# Mutations in a minibinder against a Marinomonas STAS domain-containing protein

The target is the STAS domain-containing protein from Marinomonas.

Target sequence: MEKSMSEMCHWKAPTTLTIYEVSELPDVLSDIATRGDAWSMDLADLSEIDSCGCQLLMLIRHAATLSAKSLEFINVDTALRQQLSLFGADTIFESALPQAESPKQMTI

Starting minibinder, the first parent: MSEEIIQKLKNLFRSWAKAAKKGKPSEDDAEKLARGRVDILMQMANSTDDEEDKKMYKKFAKQFSNPKTRKEFIKFFS

Computed backbone of the complex, before any changes:
């Protein structure tokens, strides 16, 4: 059995992510902060989002960053990306991987 | 701490959802939601070293700070 430093976790967004859904999804936020080393957030089913849902996705990304976890959103279609761009939030979908130390910044 | 920010966001949206169940959320409820969301976004911006994330949080918060944009934004979700 290989010893791994990495545990991959998964979450799948509902079809609708609005103020009503955000108030019912507290566990994913707590899980991001406490479980795993890497998270895959699947948006394949997500077709309707409001600004509250958008803020939840921002907070998901933020929690992973603060917890030193890698996080990626997958199955993000063009329409969803364009919709979040209207909110000034399209950079959410850029990779949130833990940055390896740059070779330029190593102690040499 | 991310847990504190997460809890604030959950409490804020539960308050909005509770007001919406009464039928017509008041302008005071909508304003409280907008102010709370800005506060949370600014705390997020102050708690990260990622400059692109700071820009995104501040840009998003600006949507709630402009009276005209905020009104349309809140109407969309009321």
């Amino acid at each position: 059995m290989e010893k791994s430093m990495s545990e991959m976790c998964h979450w799948k967004a509902p079809t609708t992510l609005t103020i009503y859904e955000v108030s019912e999804l507290p566990d994913v936020l707590s899980d991001i902060a406490t479980r795993g080393d890497a998270w895959s957030m699947d948006l394949a089913d997500l077709s309707e989002i409001d600004s509250c849902g958008c803020q939840l996705l921002m907070l998901i990304r933020h929690a992973a960053t603060l917890s030193a976890k890698s996080l990626e959103f997958i199955n993000v279609d063009t329409a969803l990306r364009q919709q979040l761009s209207l909110f000034g939030a399209d950079t959410i979908f850029e990779s949130a991987l833990p940055q390896a130390e740059s070779p330029k910044q190593m102690t040499i | 701490m991310s847990e504190e920010i997460i809890q604030k966001l959950k409490n804020l949206f539960r308050s909005w959802a509770k007001a919406a169940k009464k039928g017509k959320p008041s302008e005071d409820d909508a304003e409280k939601l907008a102010r709370g969301r800005v506060d949370i976004l600014m705390q997020m911006a102050n708690s990260t070293d990622d400059e692109e994330d700071k820009k995104m949080y501040k840009k998003f918060a600006k949507q709630f700070s402009n009276p005209k944009t905020r009104k349309e934004f809140i109407k969309f979700f009321s």

All structures and effects reported here are computed by a structural model; they are likely, but no experiment has verified them.

## Candidate 1: leucine in place of Phe76

Leucine in place of Phe76, on helix 4, scores level with the parent, which stays unchanged. Phe76 has no steady contact with the target, and neither does the leucine. Exchanging one nonpolar side chain for another where neither touches the target would be expected to matter little.

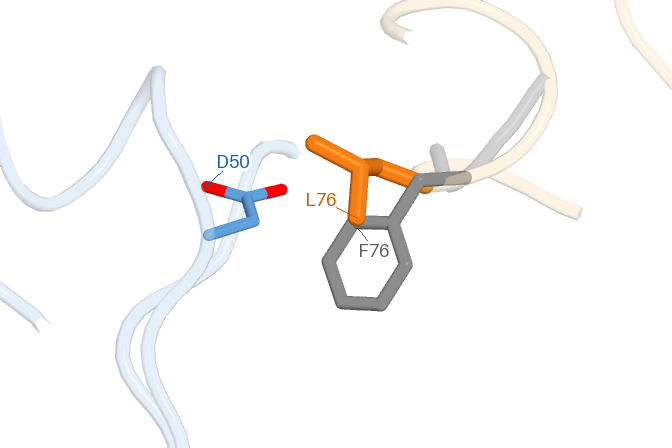
Leucine (orange) in place of Phe76 (gray) on the binder, with the target's Asp50 in blue. Only one of the repeated predictions is pictured each time, with dashes for its possible hydrogen bonds; the text follows the consensus of the predictions, so the two can differ.

## Candidate 2: arginine in place of Gln63

Arginine in place of Gln63, on helix 3, leaves predicted affinity about where it was, and the parent is kept. Gln63 only grazes the target's Phe87. The arginine packs against that residue and hydrogen-bonds to the backbone of the target's Leu86. Meanwhile, the binder's Phe73 loses its packing on the target's Ser51 and Phe87, so the gain and the loss may cancel.

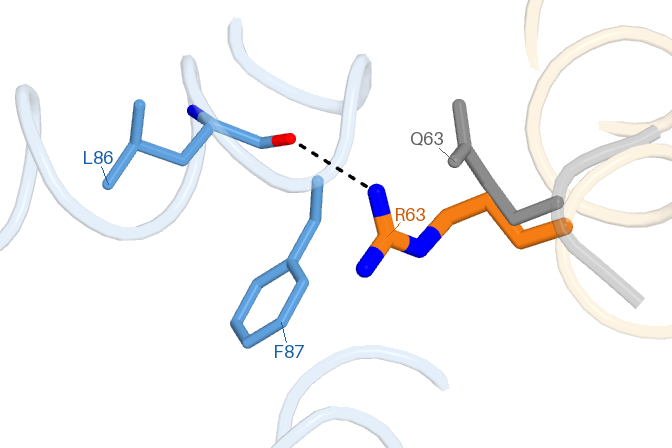
Arginine in place of Gln63, with the target's Leu86 and Phe87.

## Candidate 3: phenylalanine in place of Leu9, tryptophan in place of Met56

This candidate pairs phenylalanine in place of Leu9, on helix 1, with tryptophan in place of Met56, on helix 3. It ranks better than the parent and becomes the new one. Leu9 packs only on the target's Leu59, while Phe9 also reaches Val22, Leu29, Gln55 and Leu56. Trp56 keeps the target's Met58, Ala89 and Ile92, and adds packing on Arg61 and Thr91 and hydrogen bonds to Thr91 and the backbone of Gly88. Larger aromatic surfaces probably help cover this largely nonpolar area, but the two mutations are not separated.

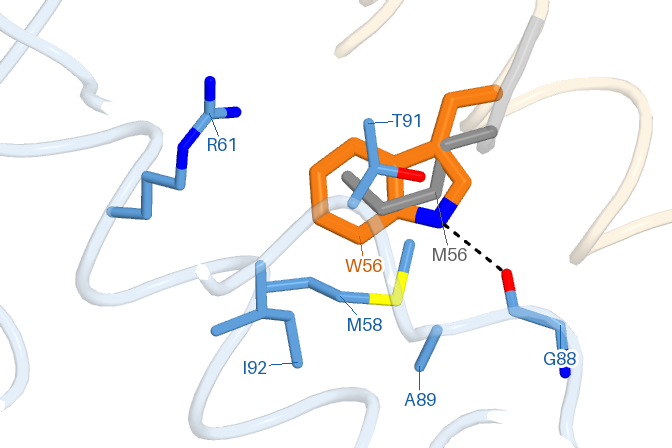
Tryptophan in place of Met56, with the target's Met58, Arg61, Gly88, Ala89, Thr91 and Ile92.

## Candidate 4: phenylalanine in place of Trp56

Phenylalanine in place of Trp56 is predicted to bind about as well as the parent, which is retained with its tryptophan. The smaller ring gives up both hydrogen bonds and the packing on the target's Arg61 and Thr91. It still packs on Met58, Ala89 and Ile92, and also on Gly88. The nonpolar contacts the two side chains share may therefore count for more than the tryptophan's hydrogen bonds.

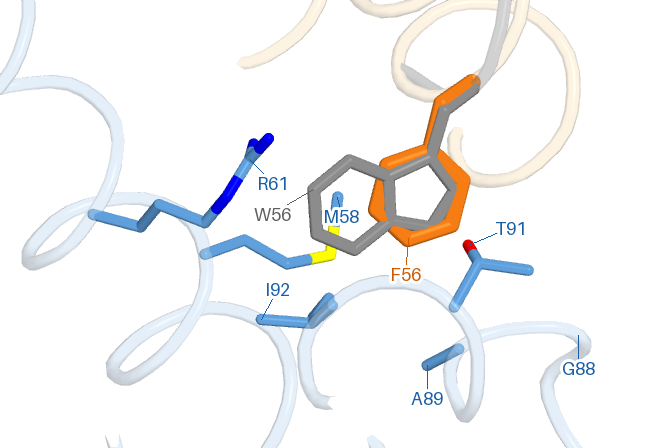
Phenylalanine in place of Trp56, with the target's Met58, Arg61, Gly88, Ala89, Thr91 and Ile92.

## Candidate 5: serine in place of Arg37, alanine in place of Glu72

Serine in place of Arg37, on helix 2, and alanine in place of Glu72, on helix 4, together rank worse, so the parent stands. Arg37 hydrogen-bonds to the target's Ser51, through both side chain and backbone, and to Gln55, and it packs on Cys52 and Gln55. Serine keeps one hydrogen bond, to Gln55. Position 72 has no steady target contact either way. The short serine probably cannot replace what the long arginine does, though this pair alone does not prove it.

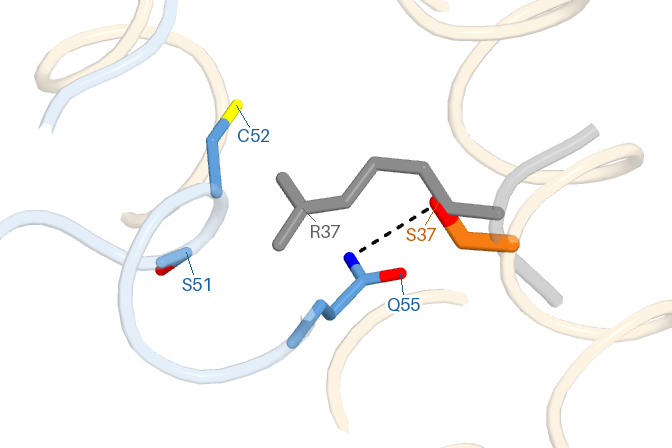
Serine in place of Arg37, with the target's Ser51, Cys52 and Gln55.

## Candidate 6: tryptophan in place of Phe9, threonine in place of Arg37, valine in place of Phe76

With tryptophan in place of Phe9, threonine in place of Arg37 and valine in place of Phe76, the candidate scores far below the parent, which is kept. In the parent, Phe9 packs among the target's Val22, Leu29, Gln55, Leu56 and Leu59, Arg37 holds Ser51 and Gln55, and Phe76 packs on Ile19 and Tyr20. The model does not place the new binder reliably, so its contacts cannot explain the drop or divide it among the three mutations.

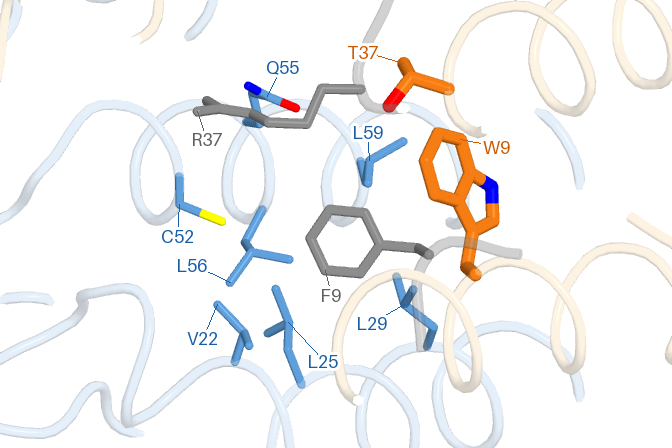
Tryptophan in place of Phe9 and threonine in place of Arg37, with the target's Val22, Leu29, Cys52, Gln55, Leu56 and Leu59.

## Candidate 7: leucine in place of Ser2, leucine in place of Trp56, tryptophan in place of Phe60

This candidate combines leucine in place of Ser2, on helix 1, with leucine in place of Trp56 and tryptophan in place of Phe60, both on helix 3. Predicted affinity increases, and the trio is carried forward as the new parent. Leu2 packs on the target's Ala63 as well as Leu66. Leu56 retains only Met58 and Ala89. Trp60 gives up Gln55 but gains packing on Ala89 and a hydrogen bond to the backbone of Phe87. Added nonpolar surface at positions 2 and 60 may outweigh the smaller side chain at 56; the trio does not show each share.

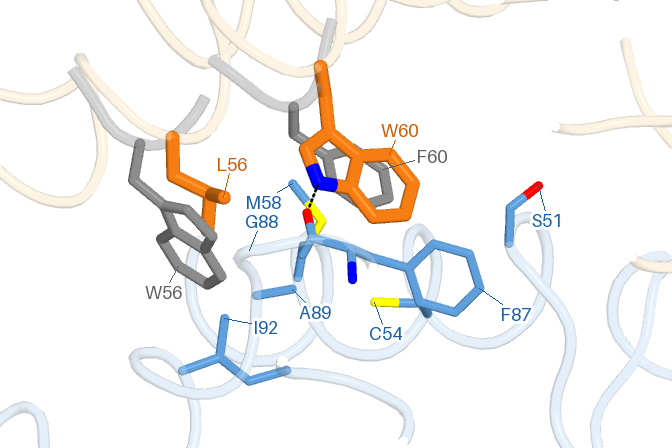
Tryptophan in place of Phe60 and leucine in place of Trp56, with the target's Ser51, Cys54, Met58, Phe87, Gly88, Ala89 and Ile92.

## Candidate 8: tyrosine in place of Leu41, glutamate in place of Phe73

Tyrosine in place of Leu41, on helix 2, and glutamate in place of Phe73, on helix 4, are together expected to reduce affinity; the parent remains. Tyr41 keeps the target's Gln55 and adds Met58. Glu73 swaps packing on Ser51 and Phe87 for a hydrogen bond to Ser51. A charged side chain is a poor substitute for a nonpolar one beside Phe87, which may contribute to the result.

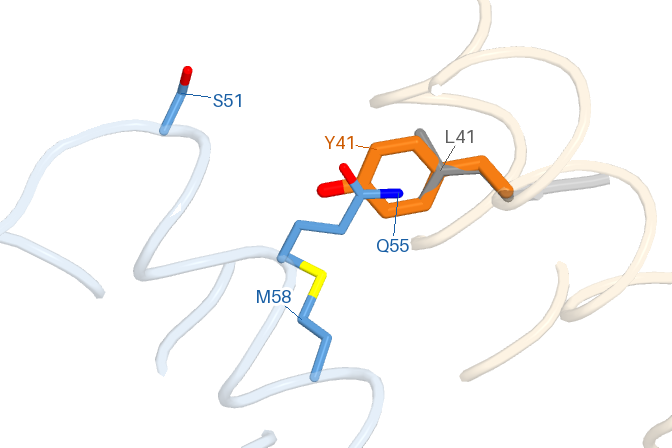
Tyrosine in place of Leu41, with the target's Ser51, Gln55 and Met58.

## Candidate 9: leucine in place of Phe13, lysine in place of Arg37

Leucine in place of Phe13, on helix 1, together with lysine in place of Arg37, ranks worse than the parent, which is not replaced. Leu13 touches the same target residues as Phe13: Ile19, Val22, Ser23 and Cys52. Lys37 keeps a hydrogen bond to Ser51 but loses those to Gln55 and to the backbone of Ser51. Lysine matches arginine's positive charge, so charge alone is probably not enough at position 37, although the smaller Leu13 could also contribute.

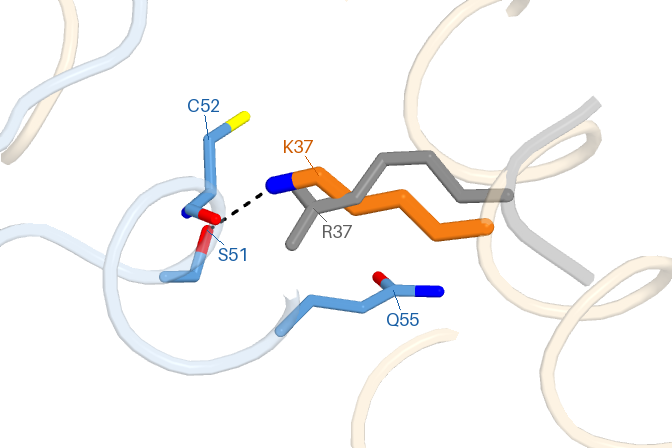
Lysine in place of Arg37, with the target's Ser51, Cys52 and Gln55.

## Candidate 10: tryptophan in place of Ile5, leucine in place of Phe13, tryptophan in place of Phe77

Tryptophan in place of Ile5, leucine in place of Phe13 and tryptophan in place of Phe77 give a candidate that scores below the parent, so none is adopted. Trp5, on helix 1, leaves the target's Leu59 for His62 and Leu66. Trp77, on helix 4, leaves Asp50, Ser51 and Phe87 for Ile49, Gln83 and Leu84. Leu13 keeps its predecessor's contacts. The bulk of the tryptophans may not fit the sites that Ile5 and Phe77 occupy.

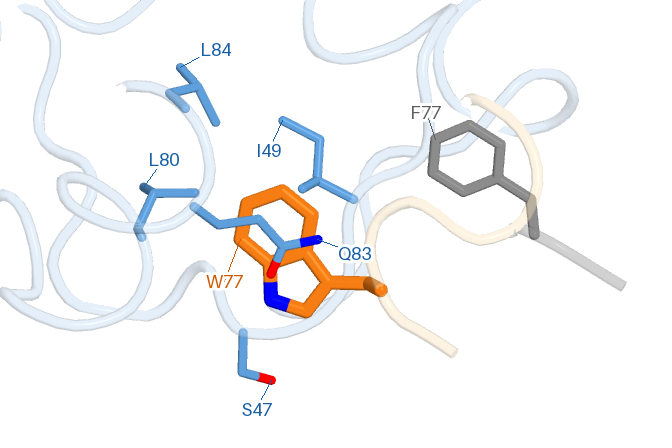
Tryptophan in place of Phe77, with the old binder laid onto the new pose and the target's Ile49, Gln83 and Leu84 among the residues drawn.

## Candidate 11: serine in place of Arg37

Serine in place of Arg37, now tested alone, is predicted to bind worse, and the parent keeps its arginine. Arg37's hydrogen bonds to the target's Ser51 and Gln55 disappear, as does its packing on Cys52; the serine just grazes Gln55. Leu41 also loses Gln55. With no second mutation to share the blame, the loss is most simply read as the cost of removing a long, polar, charged side chain.

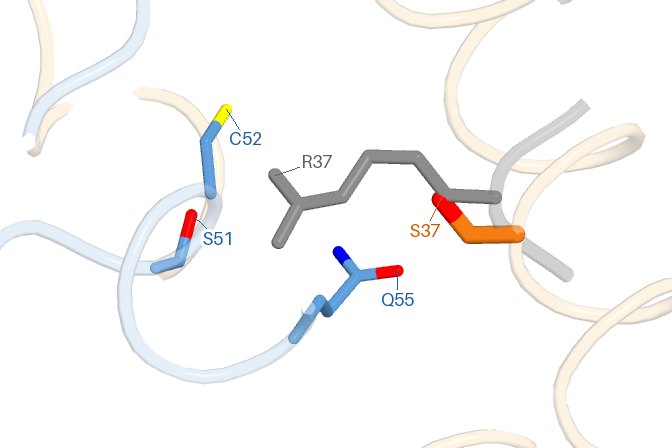
Serine in place of Arg37, alone, with the target's Ser51, Cys52 and Gln55.

## Candidate 12: isoleucine in place of Phe13, tyrosine in place of Thr48

Isoleucine in place of Phe13 and tyrosine in place of Thr48, in the loop after helix 2, rank worse as a pair, leaving the parent in place. Ile13 loses the target's Ile19. Tyr48 gains a hydrogen bond to His62 and packing on Thr65 and Leu66, but Ser47 loses its hydrogen bond to His62 and Asp53 its salt bridge with Arg61. New contacts at Tyr48 may not repay those lost around it.

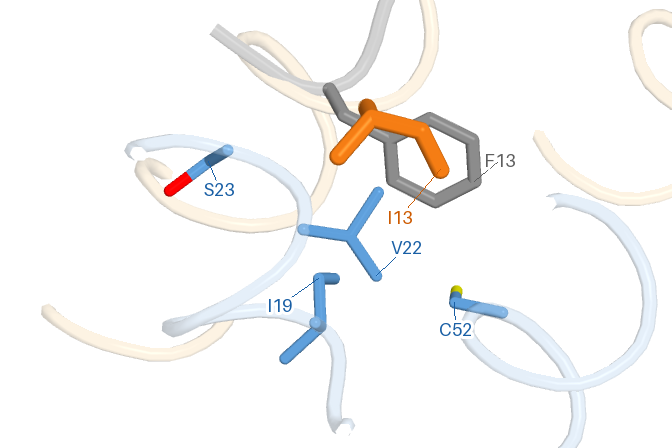
Isoleucine in place of Phe13, with the target's Ile19, Val22, Ser23 and Cys52.

## Candidate 13: glutamine in place of Arg37, serine in place of Asp53, aspartate in place of Phe73

The combination of glutamine in place of Arg37, serine in place of Asp53, on helix 3, and aspartate in place of Phe73 lowers predicted affinity, and the parent is retained. Gln37 loses the hydrogen bond to the backbone of the target's Ser51, and Ser53 cannot form the salt bridge with Arg61. Asp73 hydrogen-bonds to Ser51 but sits near the target's Asp50, where like charges should repel. The whole binder also shifts, so no single cause can be isolated.

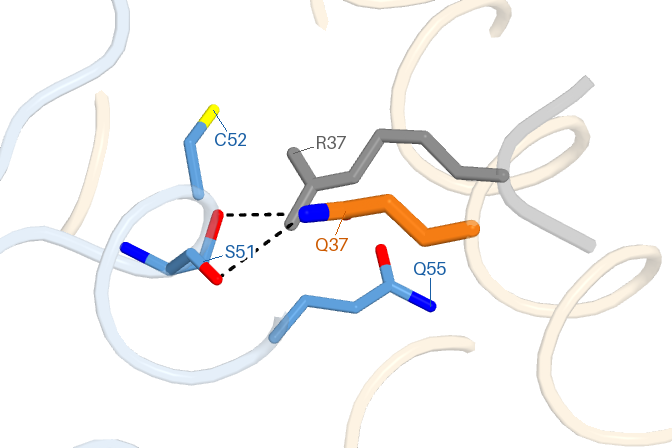
Glutamine in place of Arg37, with the target's Ser51, Cys52 and Gln55.

## Candidate 14: valine in place of Leu2, phenylalanine in place of Met44, glutamine in place of Trp60

Valine in place of Leu2, phenylalanine in place of Met44, on helix 2, and glutamine in place of Trp60 together rank far worse; the parent is unchanged. Val2 and Phe44 touch the same target residues as before. Gln60 keeps Met58 and the hydrogen bond to the backbone of Phe87, but loses packing on Ser51, Cys54, Phe87 and Ala89. Replacing a large aromatic with a polar side chain is the likeliest contributor, though not an isolated one.

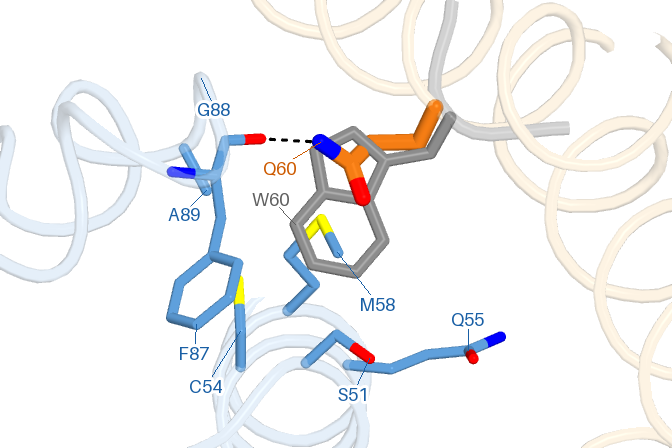
Glutamine in place of Trp60, with the target's Ser51, Cys54, Met58, Phe87 and Ala89.

## Candidate 15: isoleucine in place of Arg14, glutamate in place of Asp53

Isoleucine in place of Arg14, on helix 1, and glutamate in place of Asp53 score below the parent, which carries on. Position 14 merely brushes the target's Ser23 with either side chain, and Glu53 preserves the salt bridge with Arg61. The contacts do not account for the decline.

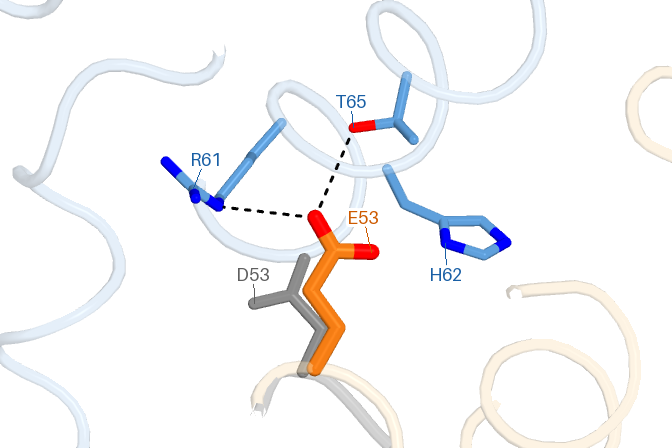
Glutamate in place of Asp53, with the target's Arg61, His62 and Thr65.

## Candidate 16: arginine in place of Phe76

Arginine in place of Phe76 is expected to enhance affinity and becomes part of the new parent. Both side chains pack on the target's Phe87. Nearby, Phe77 gains packing on Cys54 and a hydrogen bond from its own backbone to Gln83. Arginine can offer nonpolar surface while its charged end stays in water, which may suit this position better than a wholly nonpolar side chain.

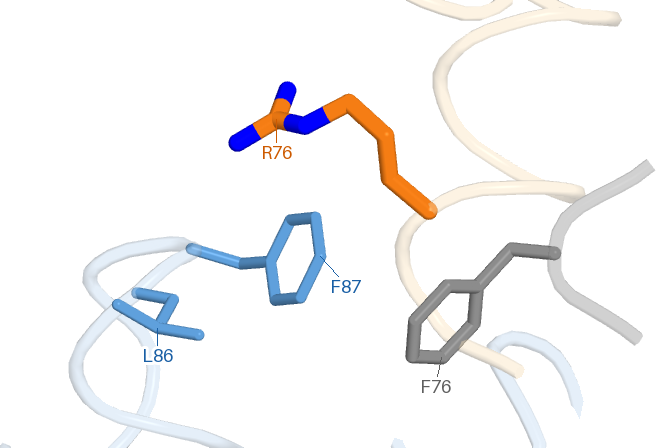
Arginine in place of Phe76, with the target's Leu86 and Phe87.

## Candidate 17: serine in place of Arg37

Serine in place of Arg37, again alone but in the newest parent, ranks far worse, and the arginine stays. One hydrogen bond to the target's Gln55 survives; those to Ser51 and the packing on Cys52 do not. Trp60 and Phe64 gain packing on Gln55, evidently without compensating. The small side chain again appears unable to do arginine's work.

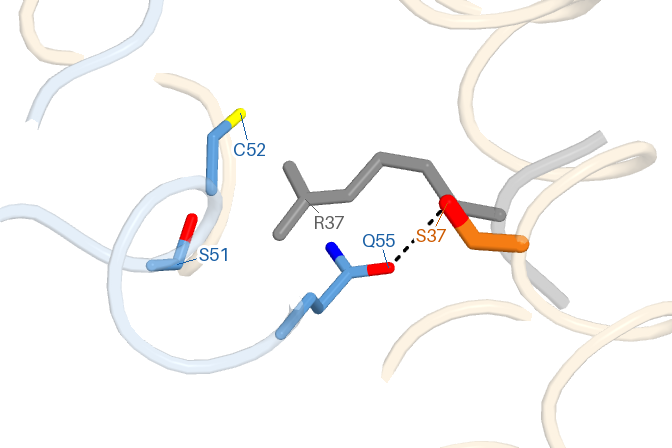
Serine in place of Arg37 in the newest parent, with the target's Ser51, Cys52 and Gln55.

## The best design overall

The best design is candidate 16, which ranks far better than the starting minibinder. It carries Leu2, Phe9, Leu56, Trp60 and Arg76.

Best design: MLEEIIQKFKNLFRSWAKAAKKGKPSEDDAEKLARGRVDILMQMANSTDDEEDKKLYKKWAKQFSNPKTRKEFIKRFS

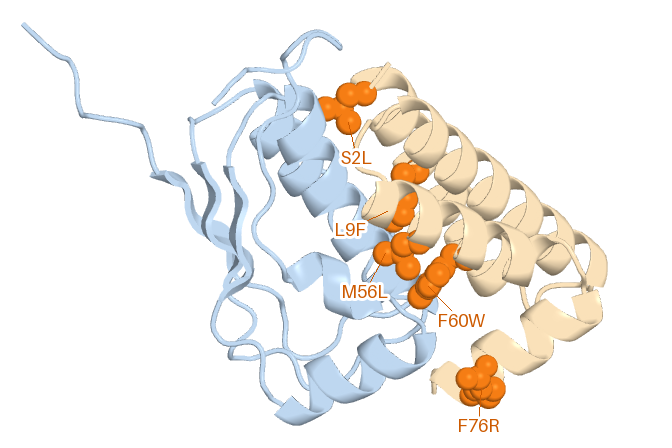
The whole complex, with the target in pale blue, the binder in pale orange and the side chains that differ from the start as orange spheres.

## What this target wants from a binder

The clearest lesson concerns position 37. The predictions favor arginine beside the target's Ser51, Cys52 and Gln55: serine alone ranks worse in two different parents, and lysine, glutamine and threonine appear only in candidates that lose ground. Position 76 gives the other isolated result, favoring arginine over phenylalanine next to Phe87.

Along helix 3, the predictions favor a nonpolar side chain at position 56, against Met58 and Ala89; it need not be aromatic. Tryptophan at 60 suits the surface around Cys54, Met58, Phe87 and Ala89, while glutamine there is best avoided. On helix 1, leucine at 2 and phenylalanine at 9 belong to improved designs. These preferences rest on combined mutations, so they are less certain.

Phenylalanine is the safer choice at 13, 73 and 77. Smaller side chains at 13, acidic ones at 73 and tryptophan at 77 occur only in candidates that rank worse, always with other changes. Aspartate at 53, facing Arg61, is likewise worth keeping, though the evidence is indirect. Above all, the predictions advise against trading Arg37 for a shorter side chain, or broad nonpolar contacts for polar groups.